The target is YbeY, an endoribonuclease from Caulobacter vibrioides. The site combines a helical stretch, several strands and the neighboring loops.

Target sequence: MTITVDIEIEDEAWTTAEADAEALVWRAAQAVLDAHEDIEGQGIVILLTDDDSVQALNRDFRKKDYATNVLSFPSPPNPEGQIGDIALAYGVCAREAAEQGKPLAHHLQHLVAHGVLHLLGYDHERDDEAEAMEALEREILAGLDVPDPYASDEEGR

Starting binder, a 66-residue minibinder: MKKYKLDILALRALLAQFKNAERDERQYYLFEIRKLIKKIKDIEEVDEEIEFTIEKMEEFLKEEEQ

Computed backbone of the complex, before any changes:
Amino acid sequence: MTITVDIEIEDEAWTTAEADAEALVWRAAQAVLDAHEDIEGQGIVILLTDDDSVQALNRDFRKKDYATNVLSFPSPPNPEGQIGDIALAYGVCAREAAEQGKPLAHHLQHLVAHGVLHLLGYDHERDDEAEAMEALEREILAGLDVPDPYASDEEGR
Amino acid sequence: MKKYKLDILALRALLAQFKNAERDERQYYLFEIRKLIKKIKDIEEVDEEIEFTIEKMEEFLKEEEQ
């Protein structure tokens, strides 16, 4: 059964910065899904939106009144087969990419992979969980030709 | 730009919180869910898939209240 990745671009800044934003998001989400064999569910929704929208979600559902780069909302089992929803804040993501000296396309794909892993039940609250999740993220992103987002600057020597 | 997809995300998030809520929190989530459903239903351009999603959520809520 094919899992549908429904991508909605709600802030034009995303496509102004990355004309292929939808394709970048789809490829990253699909790469995570392809790495897993027994996913229960039929669909994921990913919203490319703005900082104000993400801030409102973070405030309303996480009790944190600020925009963050990505929020993941896993769905409990439901008749529609919805696995979950992801929202990305353009301004936070663009600023982070610039601060880290990386293309926004790479940062976008990293955050999408991160978000989908959360929908599949991965967690980073504990150090051992974070290390396992980051290792899987690196493996998936390598398949997309995205540099390791957790690498030290030692590789640049 | 129409952001009713963001409202659908919020609705799913509220339903998840309602499902996991303690007994004393459930009325709060029900109130917020019904308010958001009304907001979405007032949108003239909501497609058939969204309407079906809302109908299923309303059926779920009726079962949980009985």

On the target, L47, L57, F61 and F73 form a hydrophobic patch, with acidic D6, E8, E10, E80 and D85 nearby. The starting binder meets it mainly through helix 1. All structures and outcomes here are computed, with each effect judged by comparing how modelled interfaces score. Every variant is built on the baseline, the best design so far, and mutations always refer to the binder.

The first variant, F52->M in helix 3, leaves predicted affinity about where it was. Neither side chain keeps a steady contact with the target, and although binder K56 now reaches target E80, the baseline stays.

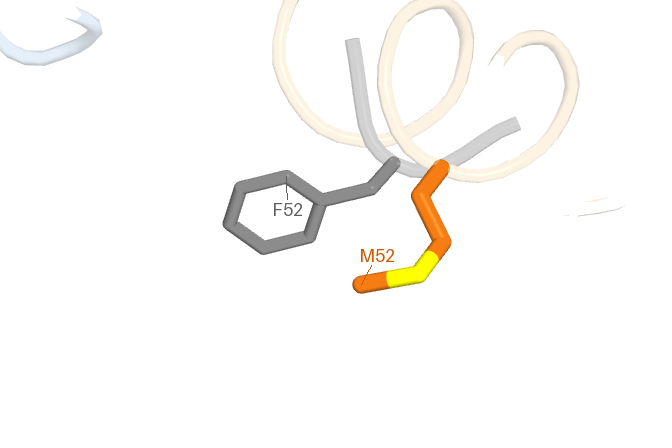
F52->M, with the old side chain gray and the new one orange; target residues, blue in these close-ups, are too distant to appear here. Dashes in these pictures mark polar contacts in a single prediction; some don't hold up in repeat predictions, and the text doesn't count them.

Combining Y4->F in the opening loop, K5->A in helix 1 and K56->R in helix 3 gives a better predicted binder, and all three are kept. F4 only grazes target E10. A5 gives up lysine's salt bridge to target D6, still rests against E8 and adds a backbone hydrogen bond to E10. R56 pairs with target E80, where lysine had no steady contact. That charge pair may help, but the credit can't be divided.

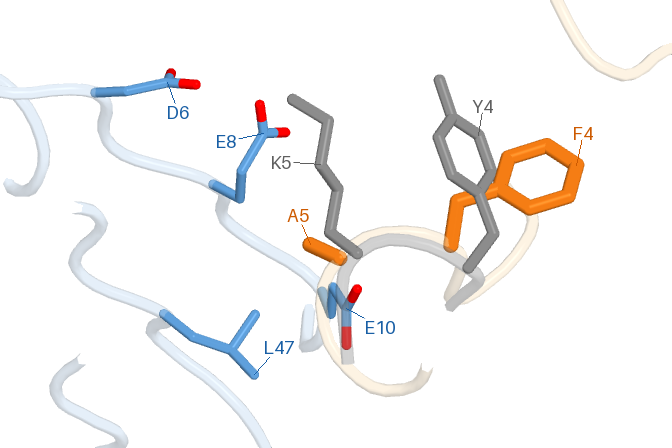
K5->A and Y4->F beside target D6, E8, E10 and L47.

A16->L in helix 1 with R56->A in helix 3 is predicted to weaken binding sharply, and the model can no longer place the binder reliably. A16 lay against target P76, where leucine may not fit, while alanine at 56 cannot make the salt bridge to E80. Either could be responsible.

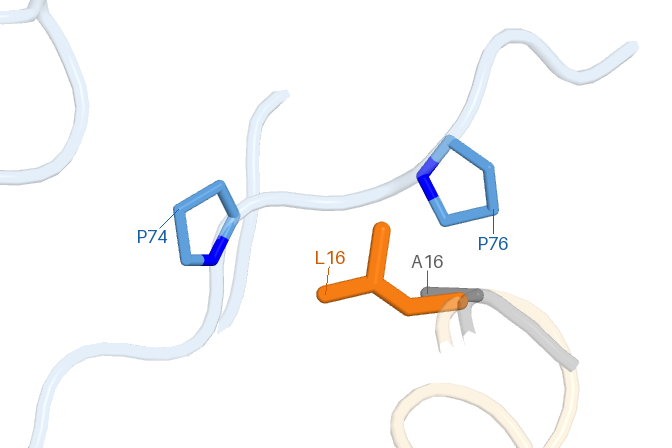
A16->L near target P74 and P76.

With A13->S alone, in helix 1, predicted affinity falls steeply and no dependable complex emerges. The alanine sat against target F61 and F73. Serine is hardly larger, so the likely problem is burying a hydroxyl against aromatic rings without a good hydrogen-bond partner.

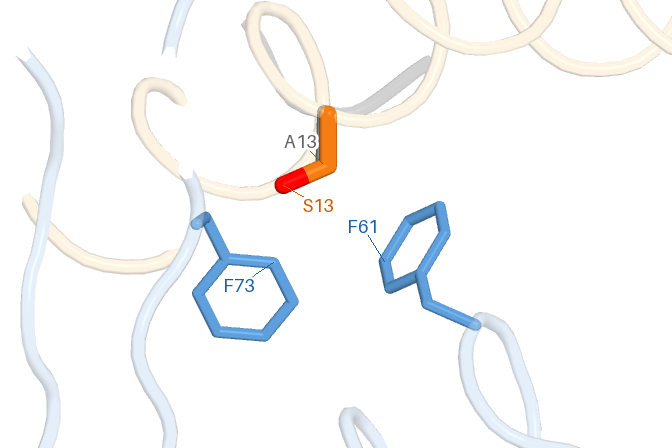
A13->S next to target F61 and F73.

Next come A10->M in helix 1 and F52->M in helix 3, a pair that is superior by the score and joins the baseline. Alanine touched target F61, whereas the longer, flexible methionine lies against L57. M52 still has no steady partner and made little difference alone, so M10 is the likelier contributor.

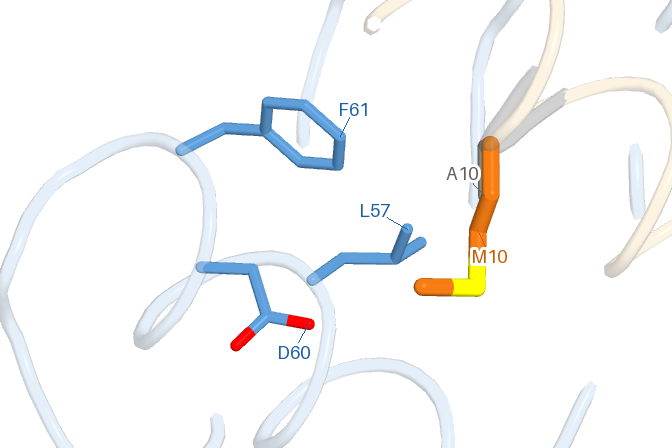
A10->M with target L57, D60 and F61.

E49->R in helix 3 makes no appreciable difference to predicted binding and is not kept. Neither residue engages the target steadily in this model, so the reversed charge has nothing to pair with. Elsewhere, binder F4 gains a backbone hydrogen bond to target E10.

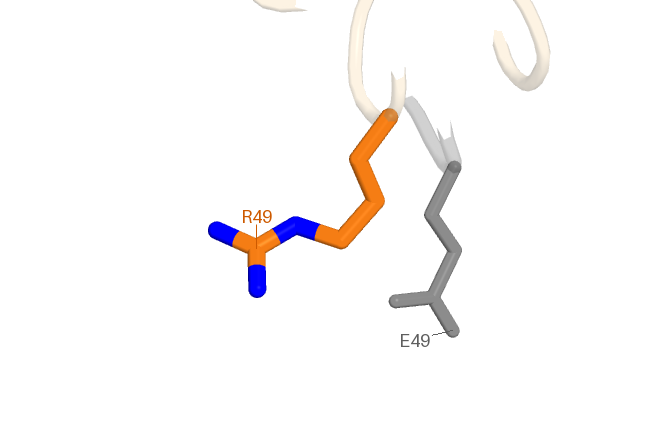
E49->R, with no target residue near enough to draw.

L14->N in helix 1 together with T53->L in helix 3 is predicted to strengthen binding, and both carry forward. Asparagine contacts target F61 as leucine did. L53 brushes target E80, where the baseline's threonine had no steady contact, and the backbone bond from binder F4 to target E10 appears again. These small shifts don't clearly explain the gain.

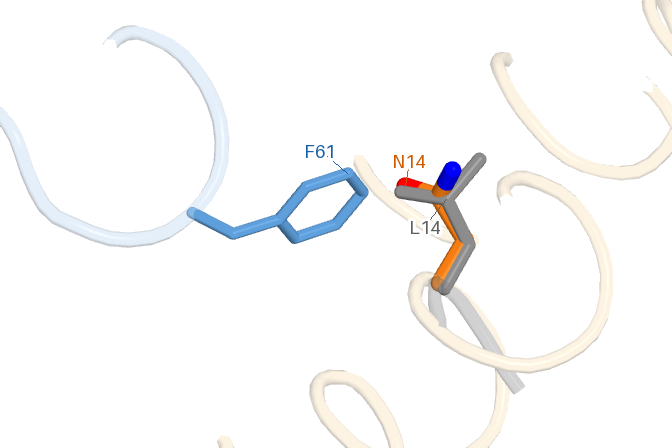
L14->N beside target F61.

E49->F, in helix 3, yields a poorer predicted binder. In the current baseline E49 sits close to target D6, a like charge, but phenylalanine removes that pairing without making a contact of its own. Binder M1 also loses target E12, and F4 loses its bond to E10. Simply removing the acid is apparently not enough.

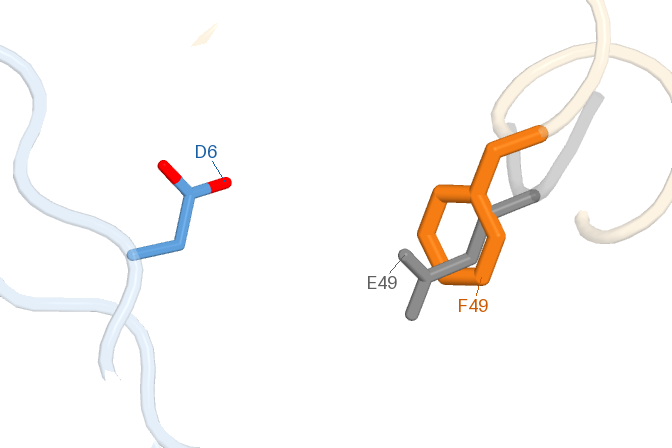
E49->F near target D6.

Two helix 1 mutations, L9->R and Q17->I, make a variant that is far inferior by the score, with no trustworthy binding pose. L9 nestled among target L57, F73 and D85, and Q17 leaned on F61. Despite the nearby aspartate, putting arginine into such a hydrophobic spot is probably costly, though I17 may share the blame.

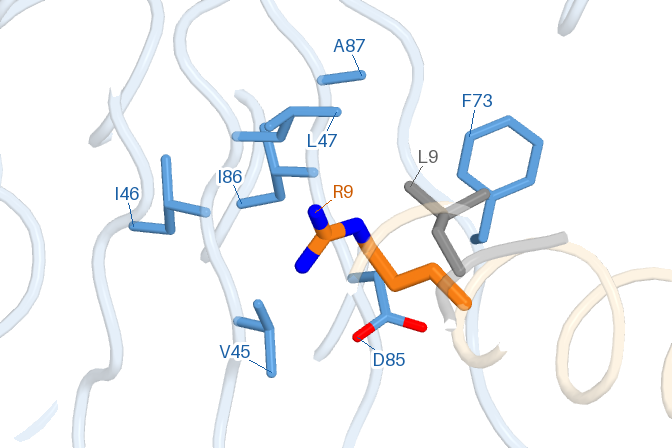
L9->R among target V45, L47, F73 and D85.

Predicted affinity drops a long way with K3->I in the opening loop plus R12->Q in helix 1, and the binder's placement becomes uncertain. K3 formed a salt bridge with target D50 and touched E10, while R12 bridged to D85 and lay against Q82. Both replacements are neutral, so two charge pairs with this acidic surface go at once.

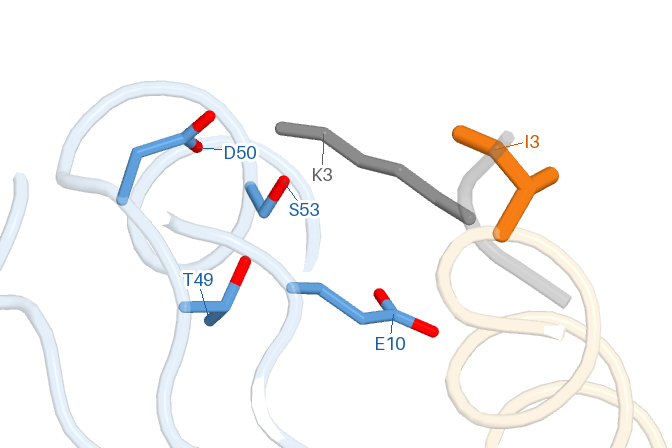
K3->I, with the variant laid onto the earlier design's pose, near target E10, D50 and S53.

A5->L in helix 1 and E49->W in helix 3 together give a much poorer predicted binder, which the model cannot dock convincingly. A5 sat against target E8 with its backbone bonded to E10, and E49 was near D6. Leucine might crowd that close approach, and tryptophan brings bulk with no positive charge, but their effects can't be separated.

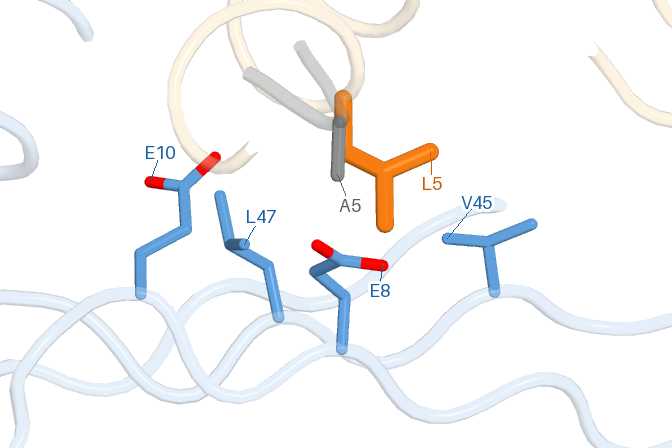
A5->L with target E8, E10, V45 and L47.

K2->E in the opening loop, with L6->A and Q17->E in helix 1, is predicted to weaken binding greatly, leaving no reliable pose. L6 covered target L47, S53 and L57, a surface alanine is probably too short to fill. K2 lightly touched target E10, which glutamate might repel, and Q17 rested on F61.

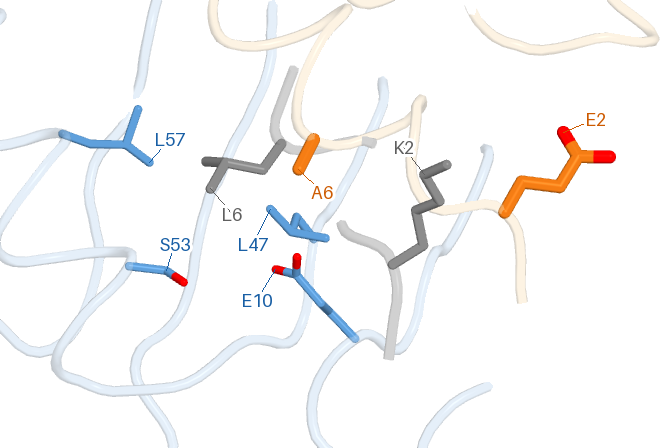
L6->A and K2->E near target E10, L47, S53 and L57.

E49->R in helix 3 is tried again on the present baseline, and predicted affinity rises, so it is kept. In place of an acid facing target D6, arginine makes a salt bridge to it and hydrogen bonds to Q82 and the E80 backbone. Binder M52 and L53 also settle against target E80, and R12 bonds to Q82, though K19 loses P76. Only L14->N and T53->L separate this background from the earlier attempt, so they may have brought position 49 within reach. A mutation with no effect can be worth retesting once its surroundings change.

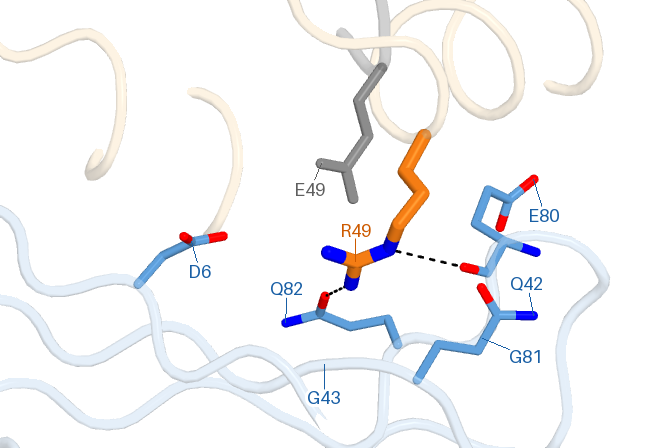
E49->R with target D6, E80 and Q82.

M10->L and R12->L, both in helix 1, come out far inferior by the score, without a credible complex. M10 was only skimming target L57, D60 and F61, whereas R12 held a salt bridge to D85 and a hydrogen bond to Q82. Leucine can make neither, which makes position 12 the stronger suspect.

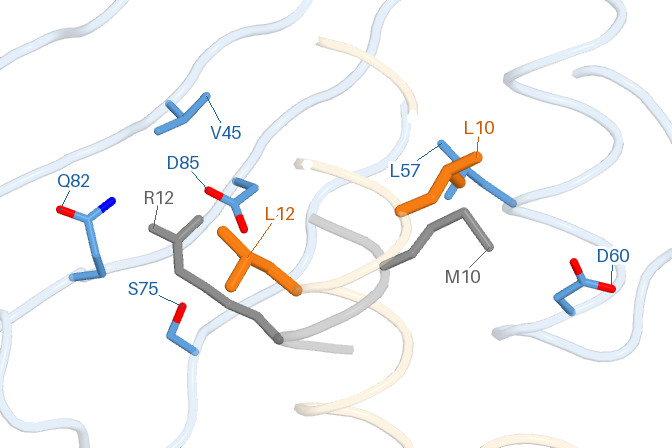
R12->L and M10->L near target L57, D60, Q82 and D85.

For L6->M and R12->I in helix 1 plus R56->I in helix 3, predicted affinity plunges and the model finds no dependable arrangement. Methionine is a fairly mild substitute for the leucine on target L47, S53 and L57. The isoleucines, however, remove the salt bridges to target D85 and E80, plausibly the larger loss.

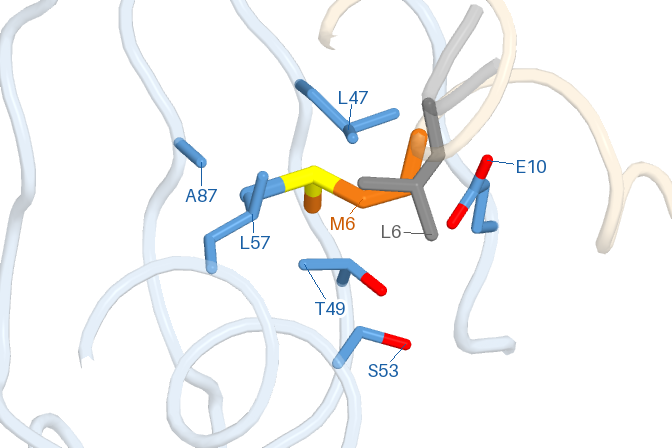
L6->M beside target E10, L47, S53 and L57.

L9->I and Q17->E in helix 1, with F60->I in helix 3, produce a better predicted binder that becomes the baseline. I9 keeps leucine's contacts with target L47, L57, F73 and D85, E17 still rests on F61, and position 60 stays clear of the target. Binder M10 firms up against target L57. Subtly better packing is possible, but the contacts don't identify a cause. Q17->E is evidently tolerable here, which suggests that L6->A or K2->E drove the earlier loss.

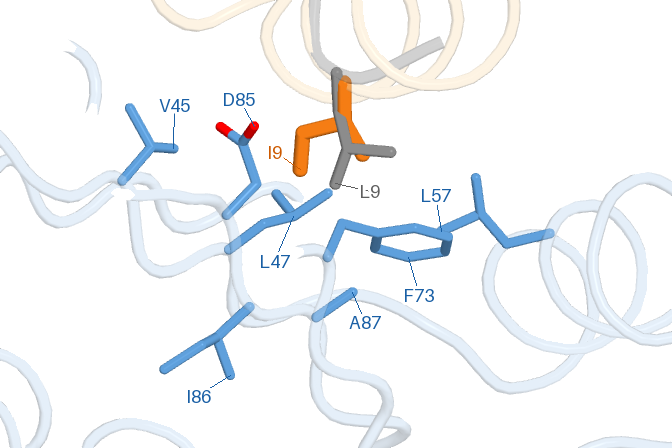
L9->I among target L47, L57, F73 and D85.

A13->Y in helix 1 is predicted to weaken binding severely. Tyrosine still touches target F61 and F73, but binder L6 loses target S53, I9 loses L57, and backbone bonding at the start of the helix moves from target E10 to E8. The large ring seems to push the helix out of position. Taken with the serine result, this suggests position 13 needs to be both small and nonpolar.

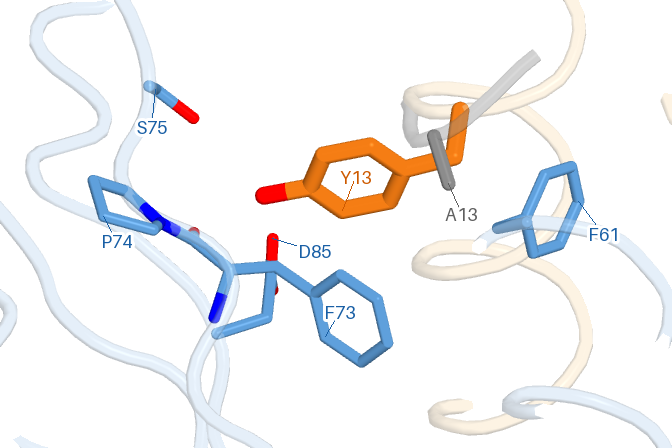
A13->Y with target F61, F73, S75 and D85.

L6->F and R12->N in helix 1, combined with R56->Q in helix 3, make a much poorer predicted binder. F6 retains leucine's contacts with target L47, S53 and L57, but N12 offers D85 only a hydrogen bond, and Q56 merely grazes N78 instead of pairing with E80. Binder A5 switches its backbone bond from target E10 to E8, and R49 loses its bond to Q82. The missing salt bridges are a likely cause, though the bulkier F6 may also shift the helix.

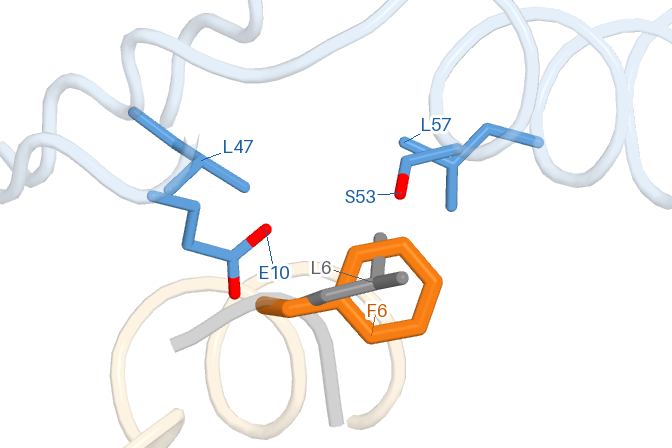
L6->F beside target E10, L47, S53 and L57.

The best design overall is therefore the baseline reached with L9->I, Q17->E and F60->I. It also carries Y4->F, K5->A, A10->M, L14->N, E49->R, F52->M, T53->L and K56->R. It is a far better predicted binder than the start, and its modelled interface is confident.

Final sequence: MKKFALDIIMLRANLAEFKNAERDERQYYLFEIRKLIKKIKDIEEVDERIEMLIERMEEILKEEEQ

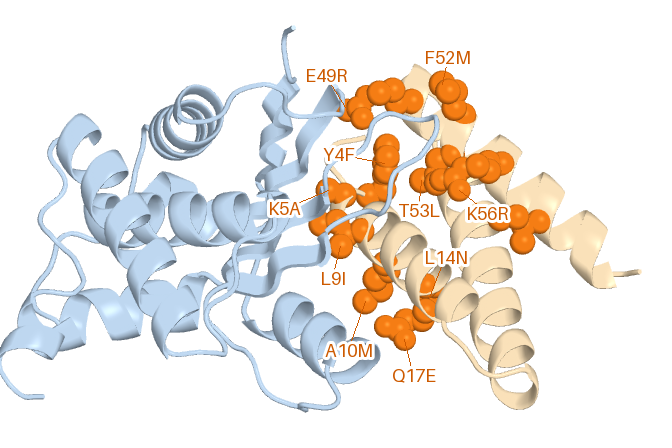
The final complex, with the target pale blue, the binder pale orange and side chains that differ from the start as orange spheres.

For this target, the predictions favor a helix with a closely fitting hydrophobic face. That means leucine at binder position 6 against target L47 and L57, isoleucine or leucine at 9 reaching F73, methionine at 10 on L57, and alanine at 13 against F61 and F73. Positions 14 and 17 tolerate polar side chains beside F61, and alanine at 5 suits the close backbone approach to target E10.

Around that face, the predictions favor arginines matched to the target's acids: binder R12 with D85, R49 with D6 and R56 with E80, while M52 and L53 lie along the target's E80 loop. The evidence is most direct for positions 13 and 49, which were changed alone. Every variant that replaced L6, R12 or R56 fared much worse, but each carried other mutations too. Avoid a hydroxyl or a large ring at 13 and an aromatic at 49, and be wary of burying a charge at 9 or trading the interface arginines for neutral residues.